# Designing a minibinder against an Acidianus histidine kinase

Target, a histidine kinase from Acidianus: MSLKQFISKTPITCEPSNSIKEAASIMRKNNVSSLVLFNGKYPVGIVTERDITRAVADGIDLNKPVESIASKNVISIDSSKNVLDAAVLMKTHGIRHLLVLDGEKLIGVLSQRDISDALSVMMMEELTY

Starting binder: MSSEERREIIKRIFKRLFRRFLRIFFDDDGGGDDDDEDDLYFLKYMLKAFKKIMREAFRRLDQ

Here is the predicted structure of the unmutated complex.
Amino acid sequence: MSLKQFISKTPITCEPSNSIKEAASIMRKNNVSSLVLFNGKYPVGIVTERDITRAVADGIDLNKPVESIASKNVISIDSSKNVLDAAVLMKTHGIRHLLVLDGEKLIGVLSQRDISDALSVMMMEELTY
Amino acid sequence: MSSEERREIIKRIFKRLFRRFLRIFFDDDGGGDDDDEDDLYFLKYMLKAFKKIMREAFRRLDQ
Repeated sequence: MSLKQFISKTPITCEPSNSIKEAASIMRKNNVSSLVLFNGKYPVGIVTERDITRAVADGIDLNKPVESIASKNVISIDSSKNVLDAAVLMKTHGIRHLLVLDGEKLIGVLSQRDISDALSVMMMEELTY
Repeated sequence: MSSEERREIIKRIFKRLFRRFLRIFFDDDGGGDDDDEDDLYFLKYMLKAFKKIMREAFRRLDQ
């Protein structure tokens, strides 16, 4: 079963030069927990609510560029891979989010929660038949 | 309570239990190694074990 099946929406992006405050506003307005930092050509980072929470706790100036707090270790997986492959990749790299590509095209972002939800649906269907 | 309502409650509980169960996999630094094949095998084993336990629990609820 491929990851393509579980991608439900286009990723929400921002520019690396957007402020941390602007990134938080974009997350709130779009009801998302992460943003892909996009330089107009390719993804260059991921920023999450956890990153913003940490920045606030550390007293970081929220007018600074969001790239200053974003993870630049951007890990991607091809959409033809399955949910188990994604789970292992997240564990191996110690990350909570993956970019999903179809070829070179960014088609989504997966979180550990998305993986858990997908697997639970699959397992529940198997248990009820 | 209807059979359909009962099944929806069970599904909700299952999802919560499964999320906690899967956190064991993500938080487990037991071997200290990053061997993808071992992690995949362990994940498959955990899923198989969880399914077995839940199938038995589900069977008992039908009695």

Nothing here was measured in a laboratory: all structures and effects on binding are computed predictions.

## Design 1

Q: The starting binder is the first template, the best design so far on which replacements are made. Its F26 rests against target A87, M90 and Q112, while its K51 touches target M123 and L127 and forms a salt bridge with E126. What does F26Y+K51E do?

A: Predicted affinity is much lower, and the template stays. No reliable bound structure emerges. Glutamate may repel target E126, and the tyrosine hydroxyl may be costly to bury, but the effects cannot be separated.

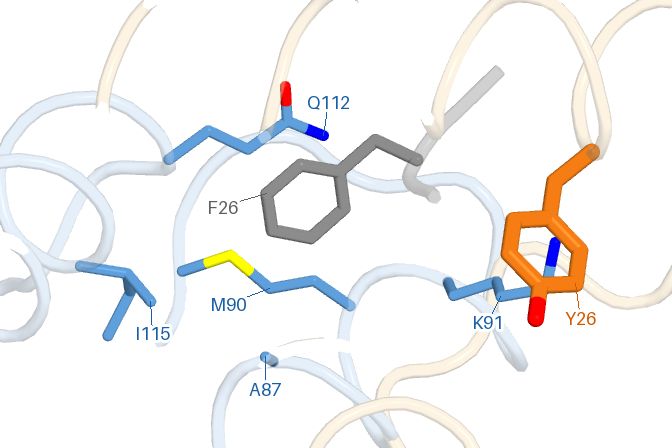
F26Y is overlaid on the earlier pose near target A87, M90 and Q112, with the old side chain gray, the new one orange and target residues blue. These views use one predicted model apiece and draw its polar contacts as dashes; the text counts only contacts that most of the models share.

## Design 2

Q: Binder L22, in helix 1, lies against target S116 and L119, while binder loop residue D34 has no lasting contact. How does L22N+D34N fare?

A: The pair is predicted to diminish binding and is dropped. The binder's placement becomes uncertain. A polar amide at position 22 probably suits the hydrocarbon side chain of target L119 less well than leucine does.

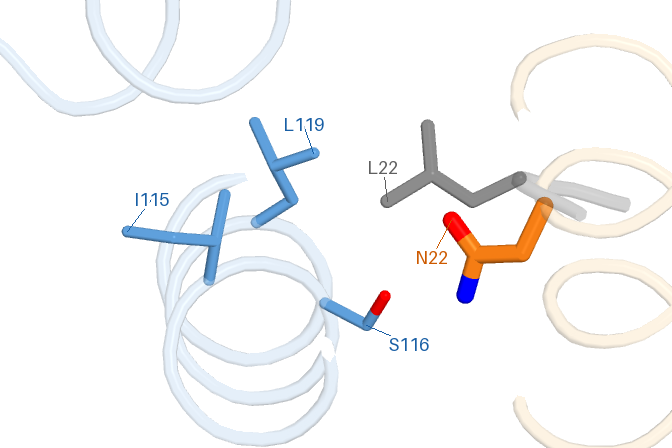
L22N is shown beside target I115, S116 and L119.

## Design 3

Q: In binder helix 2, L47 touches target M123, and neighboring K48 has no steady partner. What follows from L47M+K48R?

A: Predicted affinity is higher, and this becomes the template. Binder M47 reaches target L119 and M122 as well as M123, while R48 remains unengaged. Flexible methionine plausibly fits this hydrophobic patch better, though it is not tested alone. Other contacts also shift: binder F14, for example, eases away from target S120, M123 and M124.

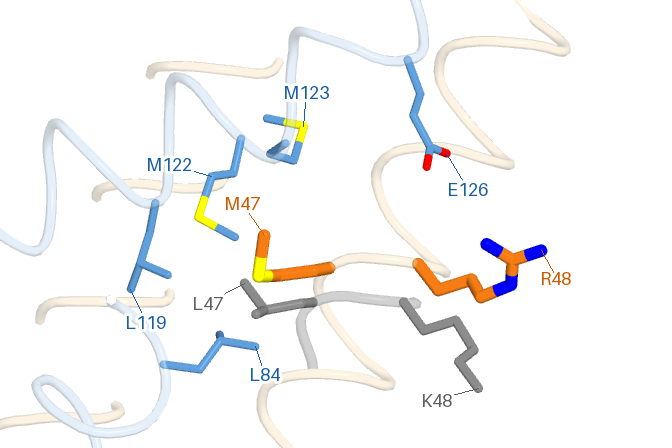
L47M+K48R appears with target L119, M122, M123 and E126.

## Design 4

Q: Binder R19 forms a salt bridge with target D117, and binder L22 meets target S116 and L119. What is the effect of R19K+L22Q in helix 1?

A: This design is predicted to diminish binding sharply and is set aside. Its contacts cannot be assigned with confidence. Since lysine keeps the positive charge, the likelier cause is another polar amide at position 22, although the loss of arginine may contribute.

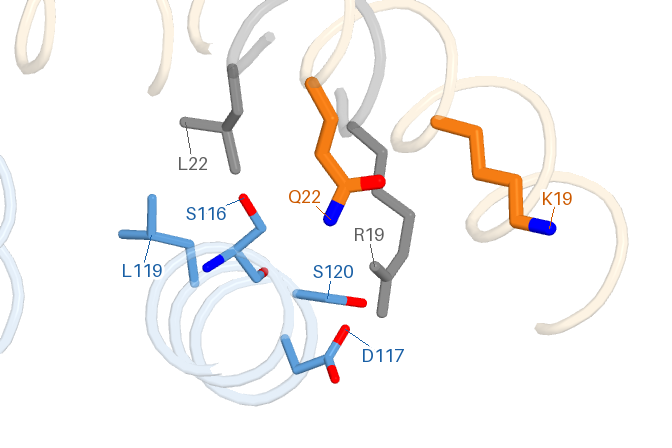
R19K+L22Q is drawn with target S116, D117, L119 and S120.

## Design 5

Q: Binder L43 and K44, in helix 2, both lean on target L84. What happens when L43F+K44Y makes them aromatic?

A: Predicted affinity is far lower, so neither replacement is kept. There is no dependable bound arrangement to inspect. Adjacent rigid rings may be too bulky for the space around target L84.

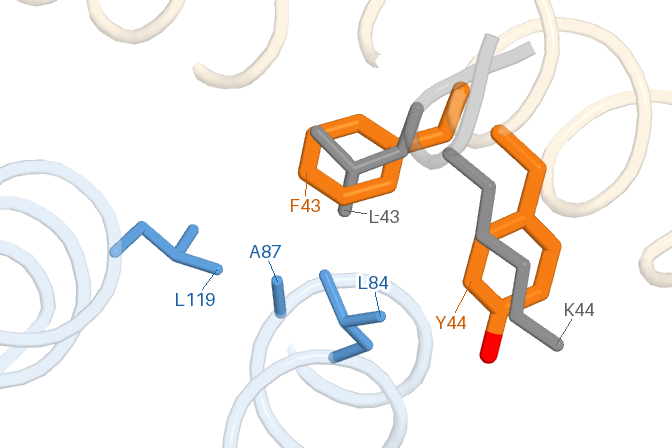
L43F+K44Y is shown near target L84, A87 and L119.

## Design 6

Q: Binder K11 touches target M124, binder R19 pairs with target D117, and binder L40 covers target L84 and V88. How does K11V+R19H+L40A compare with the template?

A: It has lower predicted affinity and is discarded. Binder V11 still meets target M124. Binder H19 trades the salt bridge for contact with target S116 and a hydrogen bond to S120, while binder A40 only grazes target V88. The new hydrogen bond probably fails to repay the lost charge pairing and hydrophobic cover.

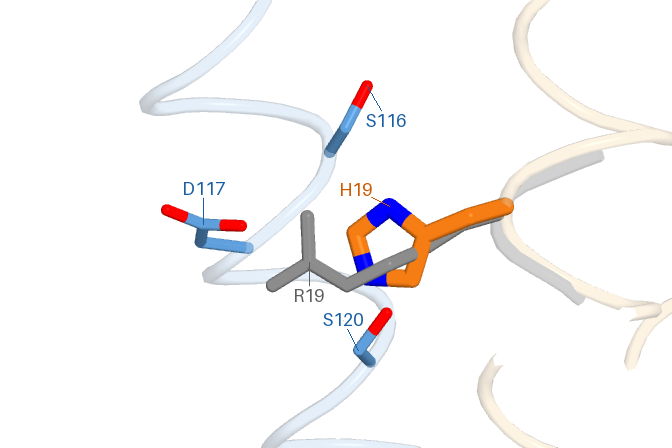
R19H appears beside target S116, D117 and S120.

## Design 7

Q: Binder F18, in helix 1, sits against target L119, S120 and M123, and binder K11 against target M124. What does K11M+F18L do?

A: These replacements are predicted to diminish binding, leaving the template as it is. Binder M11 keeps the contact with target M124, and binder L18 holds target L119 and S120 but misses M123. Leucine may be too small to span the surface that the ring covers.

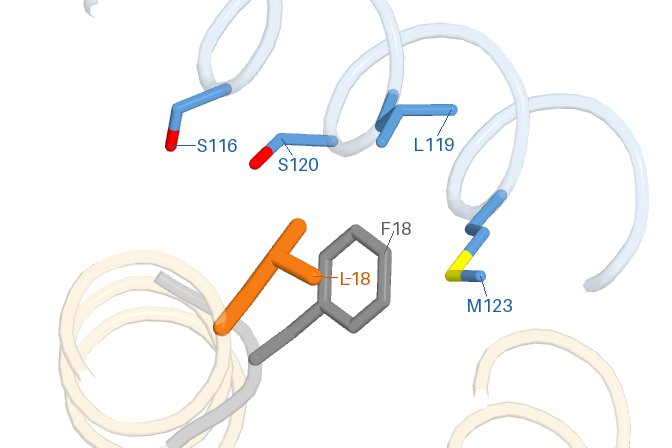
F18L is drawn with target S116, L119, S120 and M123.

## Design 8

Q: Binder loop residue D28 makes a backbone hydrogen bond with target K91. Binder K51 touches target M123 and pairs with E126, while binder M54 contacts target M123, M124 and L127. What comes of D28N+K51E+M54S?

A: Predicted affinity is much lower, and the template is retained. Binder N28 preserves the hydrogen bond, but E51 puts a negative charge beside target E126, and binder S54 reaches only target L127. Charge repulsion and lost hydrophobic packing are both plausible causes.

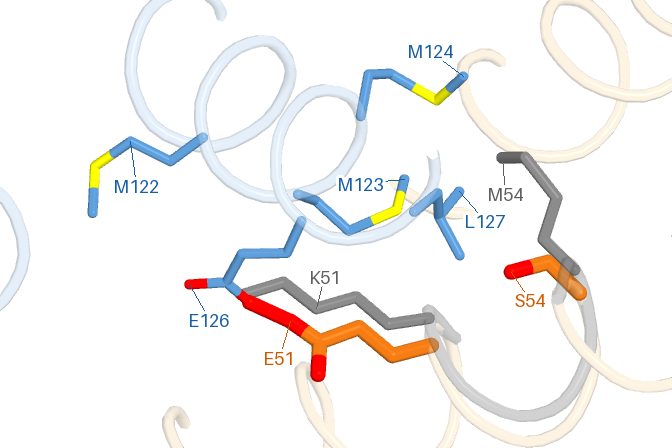
K51E+M54S is shown with target M123, M124, E126 and L127.

## Design 9

Q: Binder K11 and M54 approach target M124 from different helices, and the latter also meets target M123 and L127. How does K11M+M54W fare?

A: The combination is predicted to diminish binding greatly and is not carried forward. Binder M11 touches target M124 and L127, but binder W54 keeps only target L127, and binder F50 loses target M123. The bulky tryptophan may fit poorly and disturb the packing nearby.

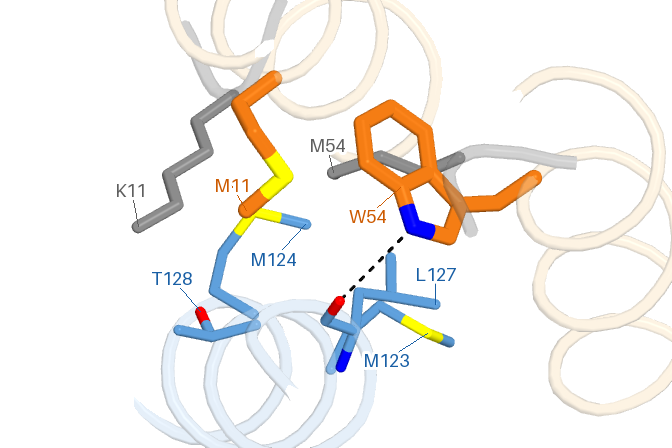
K11M+M54W appears near target M123, M124 and L127.

## Design 10

Q: Late in helix 2, binder M54 contacts target M123, M124 and L127, and binder F58 also touches target L127. What is the effect of M54L+F58Y?

A: Predicted affinity is essentially unchanged, so the template stays. Binder L54 gives up target M123 but keeps M124 and L127, and binder Y58 and R55 both touch target L127. Leucine may be tolerated because, unlike serine or tryptophan, it maintains hydrophobic contact with target M124.

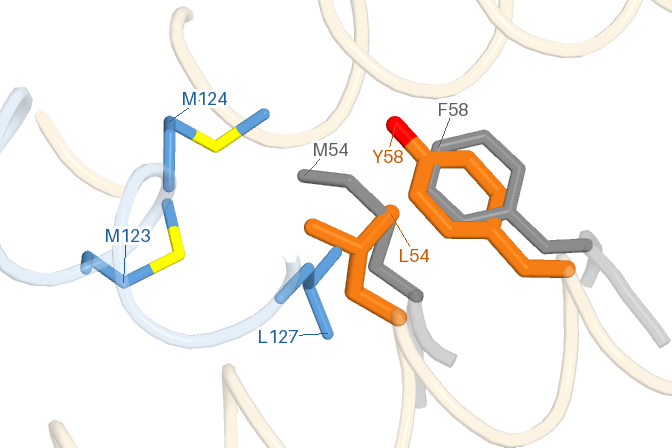
M54L+F58Y is drawn beside target M123, M124 and L127.

## Design 11

Q: Binder K11 touches target M124, binder loop residue G30 brushes target K91, and binder D39 rests on target V88 and K91. What does K11R+G30N+D39N do?

A: It is predicted to boost binding and becomes the template. Binder R11 and N39 keep the same partners, and N30 has no steady one, so the contacts do not explain the gain. One possibility is that neutral asparagine is easier than aspartate to bury beside target V88.

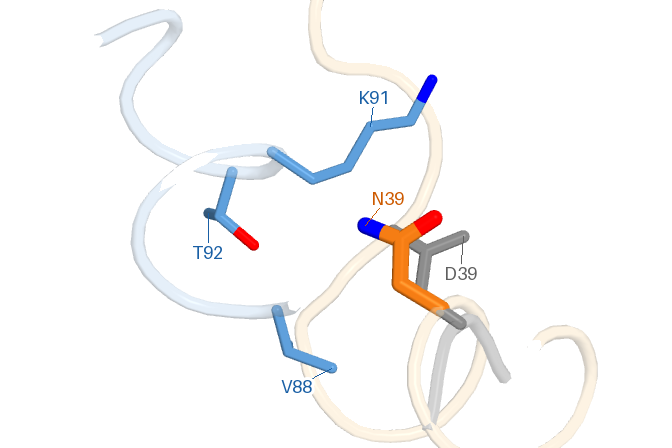
D39N is shown with target V88, K91 and T92.

## Design 12

Q: In this template, binder F14 grazes target M123, binder F18 covers target L119, S120 and M123, and binder F26 meets target A87, K91 and Q112. What follows from F14L+F18N+F26M?

A: Predicted affinity is far lower, and the design is dropped. The binder cannot be placed reliably. Removing these rings together probably strips much of the hydrophobic face from helix 1, though no single replacement can be blamed.

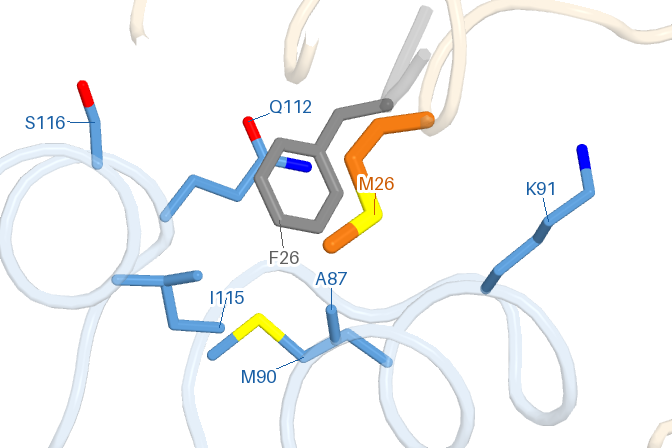
F26M appears among target A87, M90, K91 and Q112.

## Design 13

Q: Binder F18 lies on target L119, S120 and M123, and binder F26 on target A87, K91 and Q112. Binder D28 has a backbone hydrogen bond with target K91. How does F18Y+F26N+D28E fare?

A: The set is predicted to diminish binding severely, and the template holds. With no trustworthy bound structure, the cause is uncertain. A hydroxyl at position 18 and an amide at 26 may both bring polar groups onto surfaces better suited to a plain ring.

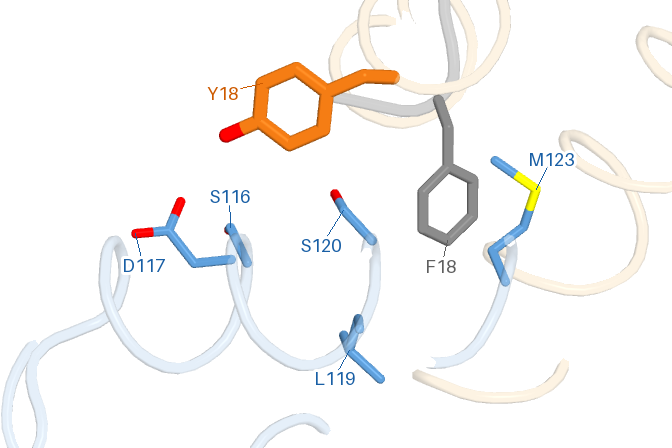
F18Y is overlaid on the earlier pose near target S116, L119, S120 and M123.

## Design 14

Q: At the end of helix 1, binder F25 leans on target K91 and makes a backbone hydrogen bond with it. Binder F26 touches target A87, K91 and Q112. What happens with F25R+F26Q?

A: Much lower predicted affinity rules this design out. Its position on the target is unresolved. Arginine could repel target K91, and glutamine would supply less nonpolar surface against target A87.

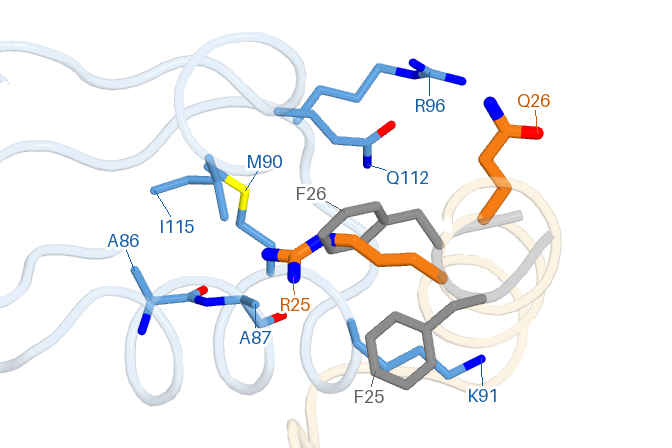
F25R+F26Q is overlaid on the earlier pose beside target A87, M90, K91 and Q112.

## Design 15

Q: Binder S2, near the N terminus, has no regular contact. Binder K51 touches target M123 and forms a salt bridge with E126. What does S2T+K51S do?

A: Predicted affinity is higher, and both replacements enter the template. Binder T2 stays unengaged, while S51 hydrogen-bonds to the backbone of target M123. Binder K44 and M47 gain target Y129, and binder R55 gains target E126, although binder R11 and R19 lose some packing. The small serine may let the target's C-terminal stretch settle against helix 2, so the salt bridge from position 51 appears dispensable.

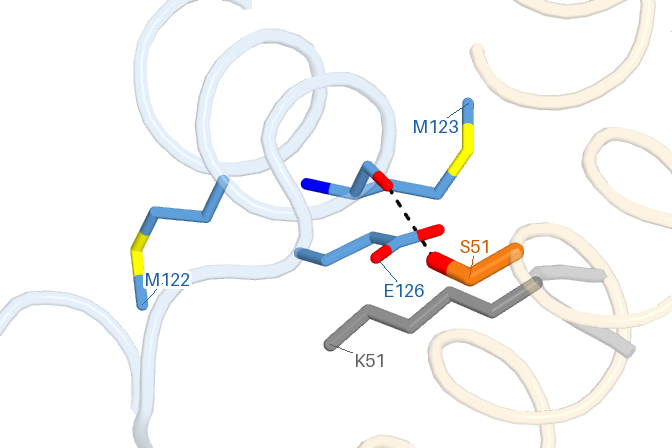
K51S is drawn with target M122, M123 and E126.

## Design 16

Q: Binder F25 engages target K91 through packing and a backbone hydrogen bond, and binder F50 rests on target M123. What is the effect of F25D+F50M?

A: The pair is predicted to diminish binding strongly and is not kept. No convincing bound arrangement appears. Aspartate could in principle pair with target K91, but a ring against that lysine's hydrocarbon stem may matter more. Losing the ring at position 50 could also contribute.

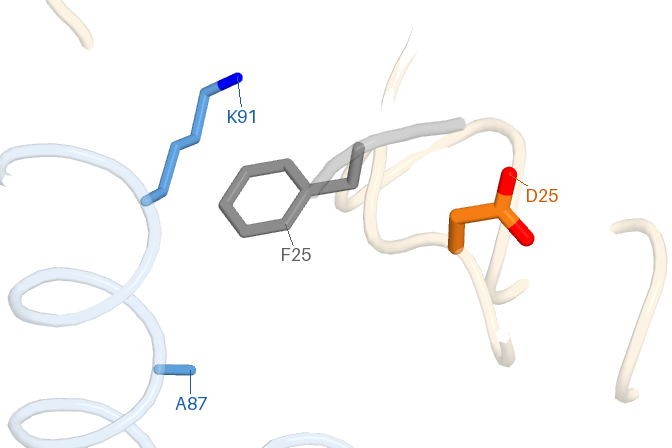
F25D is overlaid on the earlier pose next to target A87 and K91.

## Design 17

Q: Within helix 2, binder K44 touches target L84 and Y129, and binder F50 touches target M123. How does K44P+F50M compare with the template?

A: Its predicted affinity is far lower, so the template stands. The new contacts are too uncertain to read. Proline lacks a backbone amide hydrogen and probably disrupts the helix. F50M is also present in design 16, however, and may carry its own cost.

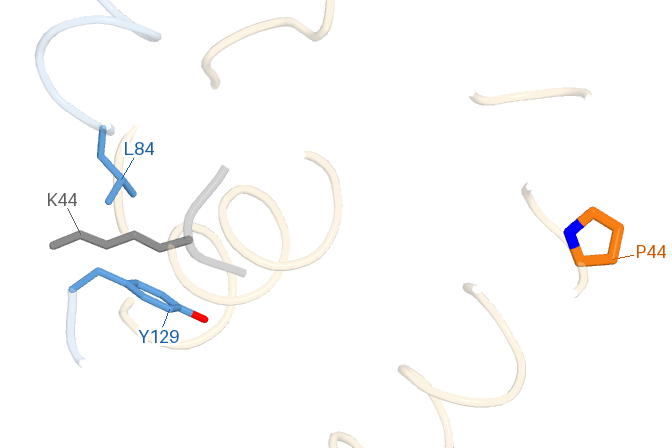
K44P is overlaid on the earlier pose near target L84 and Y129.

## The final design

Design 15 is the best overall. It carries S2T+K11R+G30N+D39N+L47M+K48R+K51S, its modelled interface is confident, and its predicted affinity is much higher than that of the starting binder.

Final sequence: MTSEERREIIRRIFKRLFRRFLRIFFDDDNGGDDDDEDNLYFLKYMMRAFSKIMREAFRRLDQ

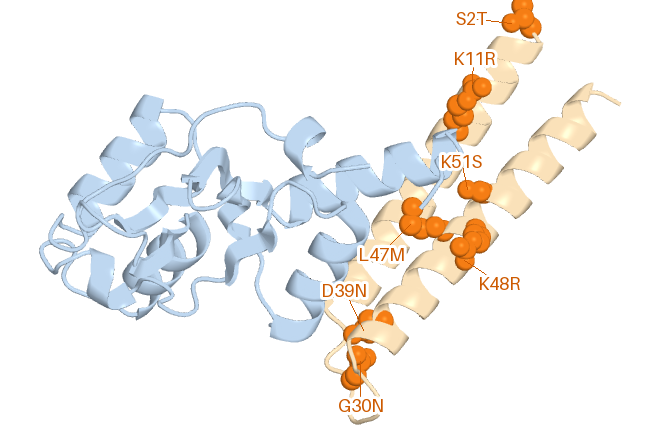
The final complex shows the target in pale blue and the binder in pale orange, with side chains that differ from the start as orange spheres.

## What this target wants from a binder

The predictions favor a hydrophobic face spread across both binder helices, though advice on single positions is inferred from grouped replacements. On helix 1, they favor binder F18 and L22 around target L119, and binder F25 and F26 around target K91. On helix 2, they favor leucines at 40 and 43 against target L84, flexible methionine at 47 among target L119, M122 and M123, and phenylalanine at 50 on target M123. Methionine or leucine at binder position 54 suits target M124.

Polar residues complete the modelled interface. Binder D36 hydrogen-bonds to target T92, and neutral binder N39 lies beside target V88. Small binder S51 bonds to the backbone of target M123, binder R48 meets target Y129, and binder R55 forms a salt bridge with target E126.

The predictions disfavor designs with polar or charged replacements at binder positions 18, 22, 25 and 26, or with smaller side chains at 18 and 40. They also weigh against paired aromatics at 43 and 44, proline within helix 2, serine or tryptophan at 54, and a negative charge at 51 facing target E126.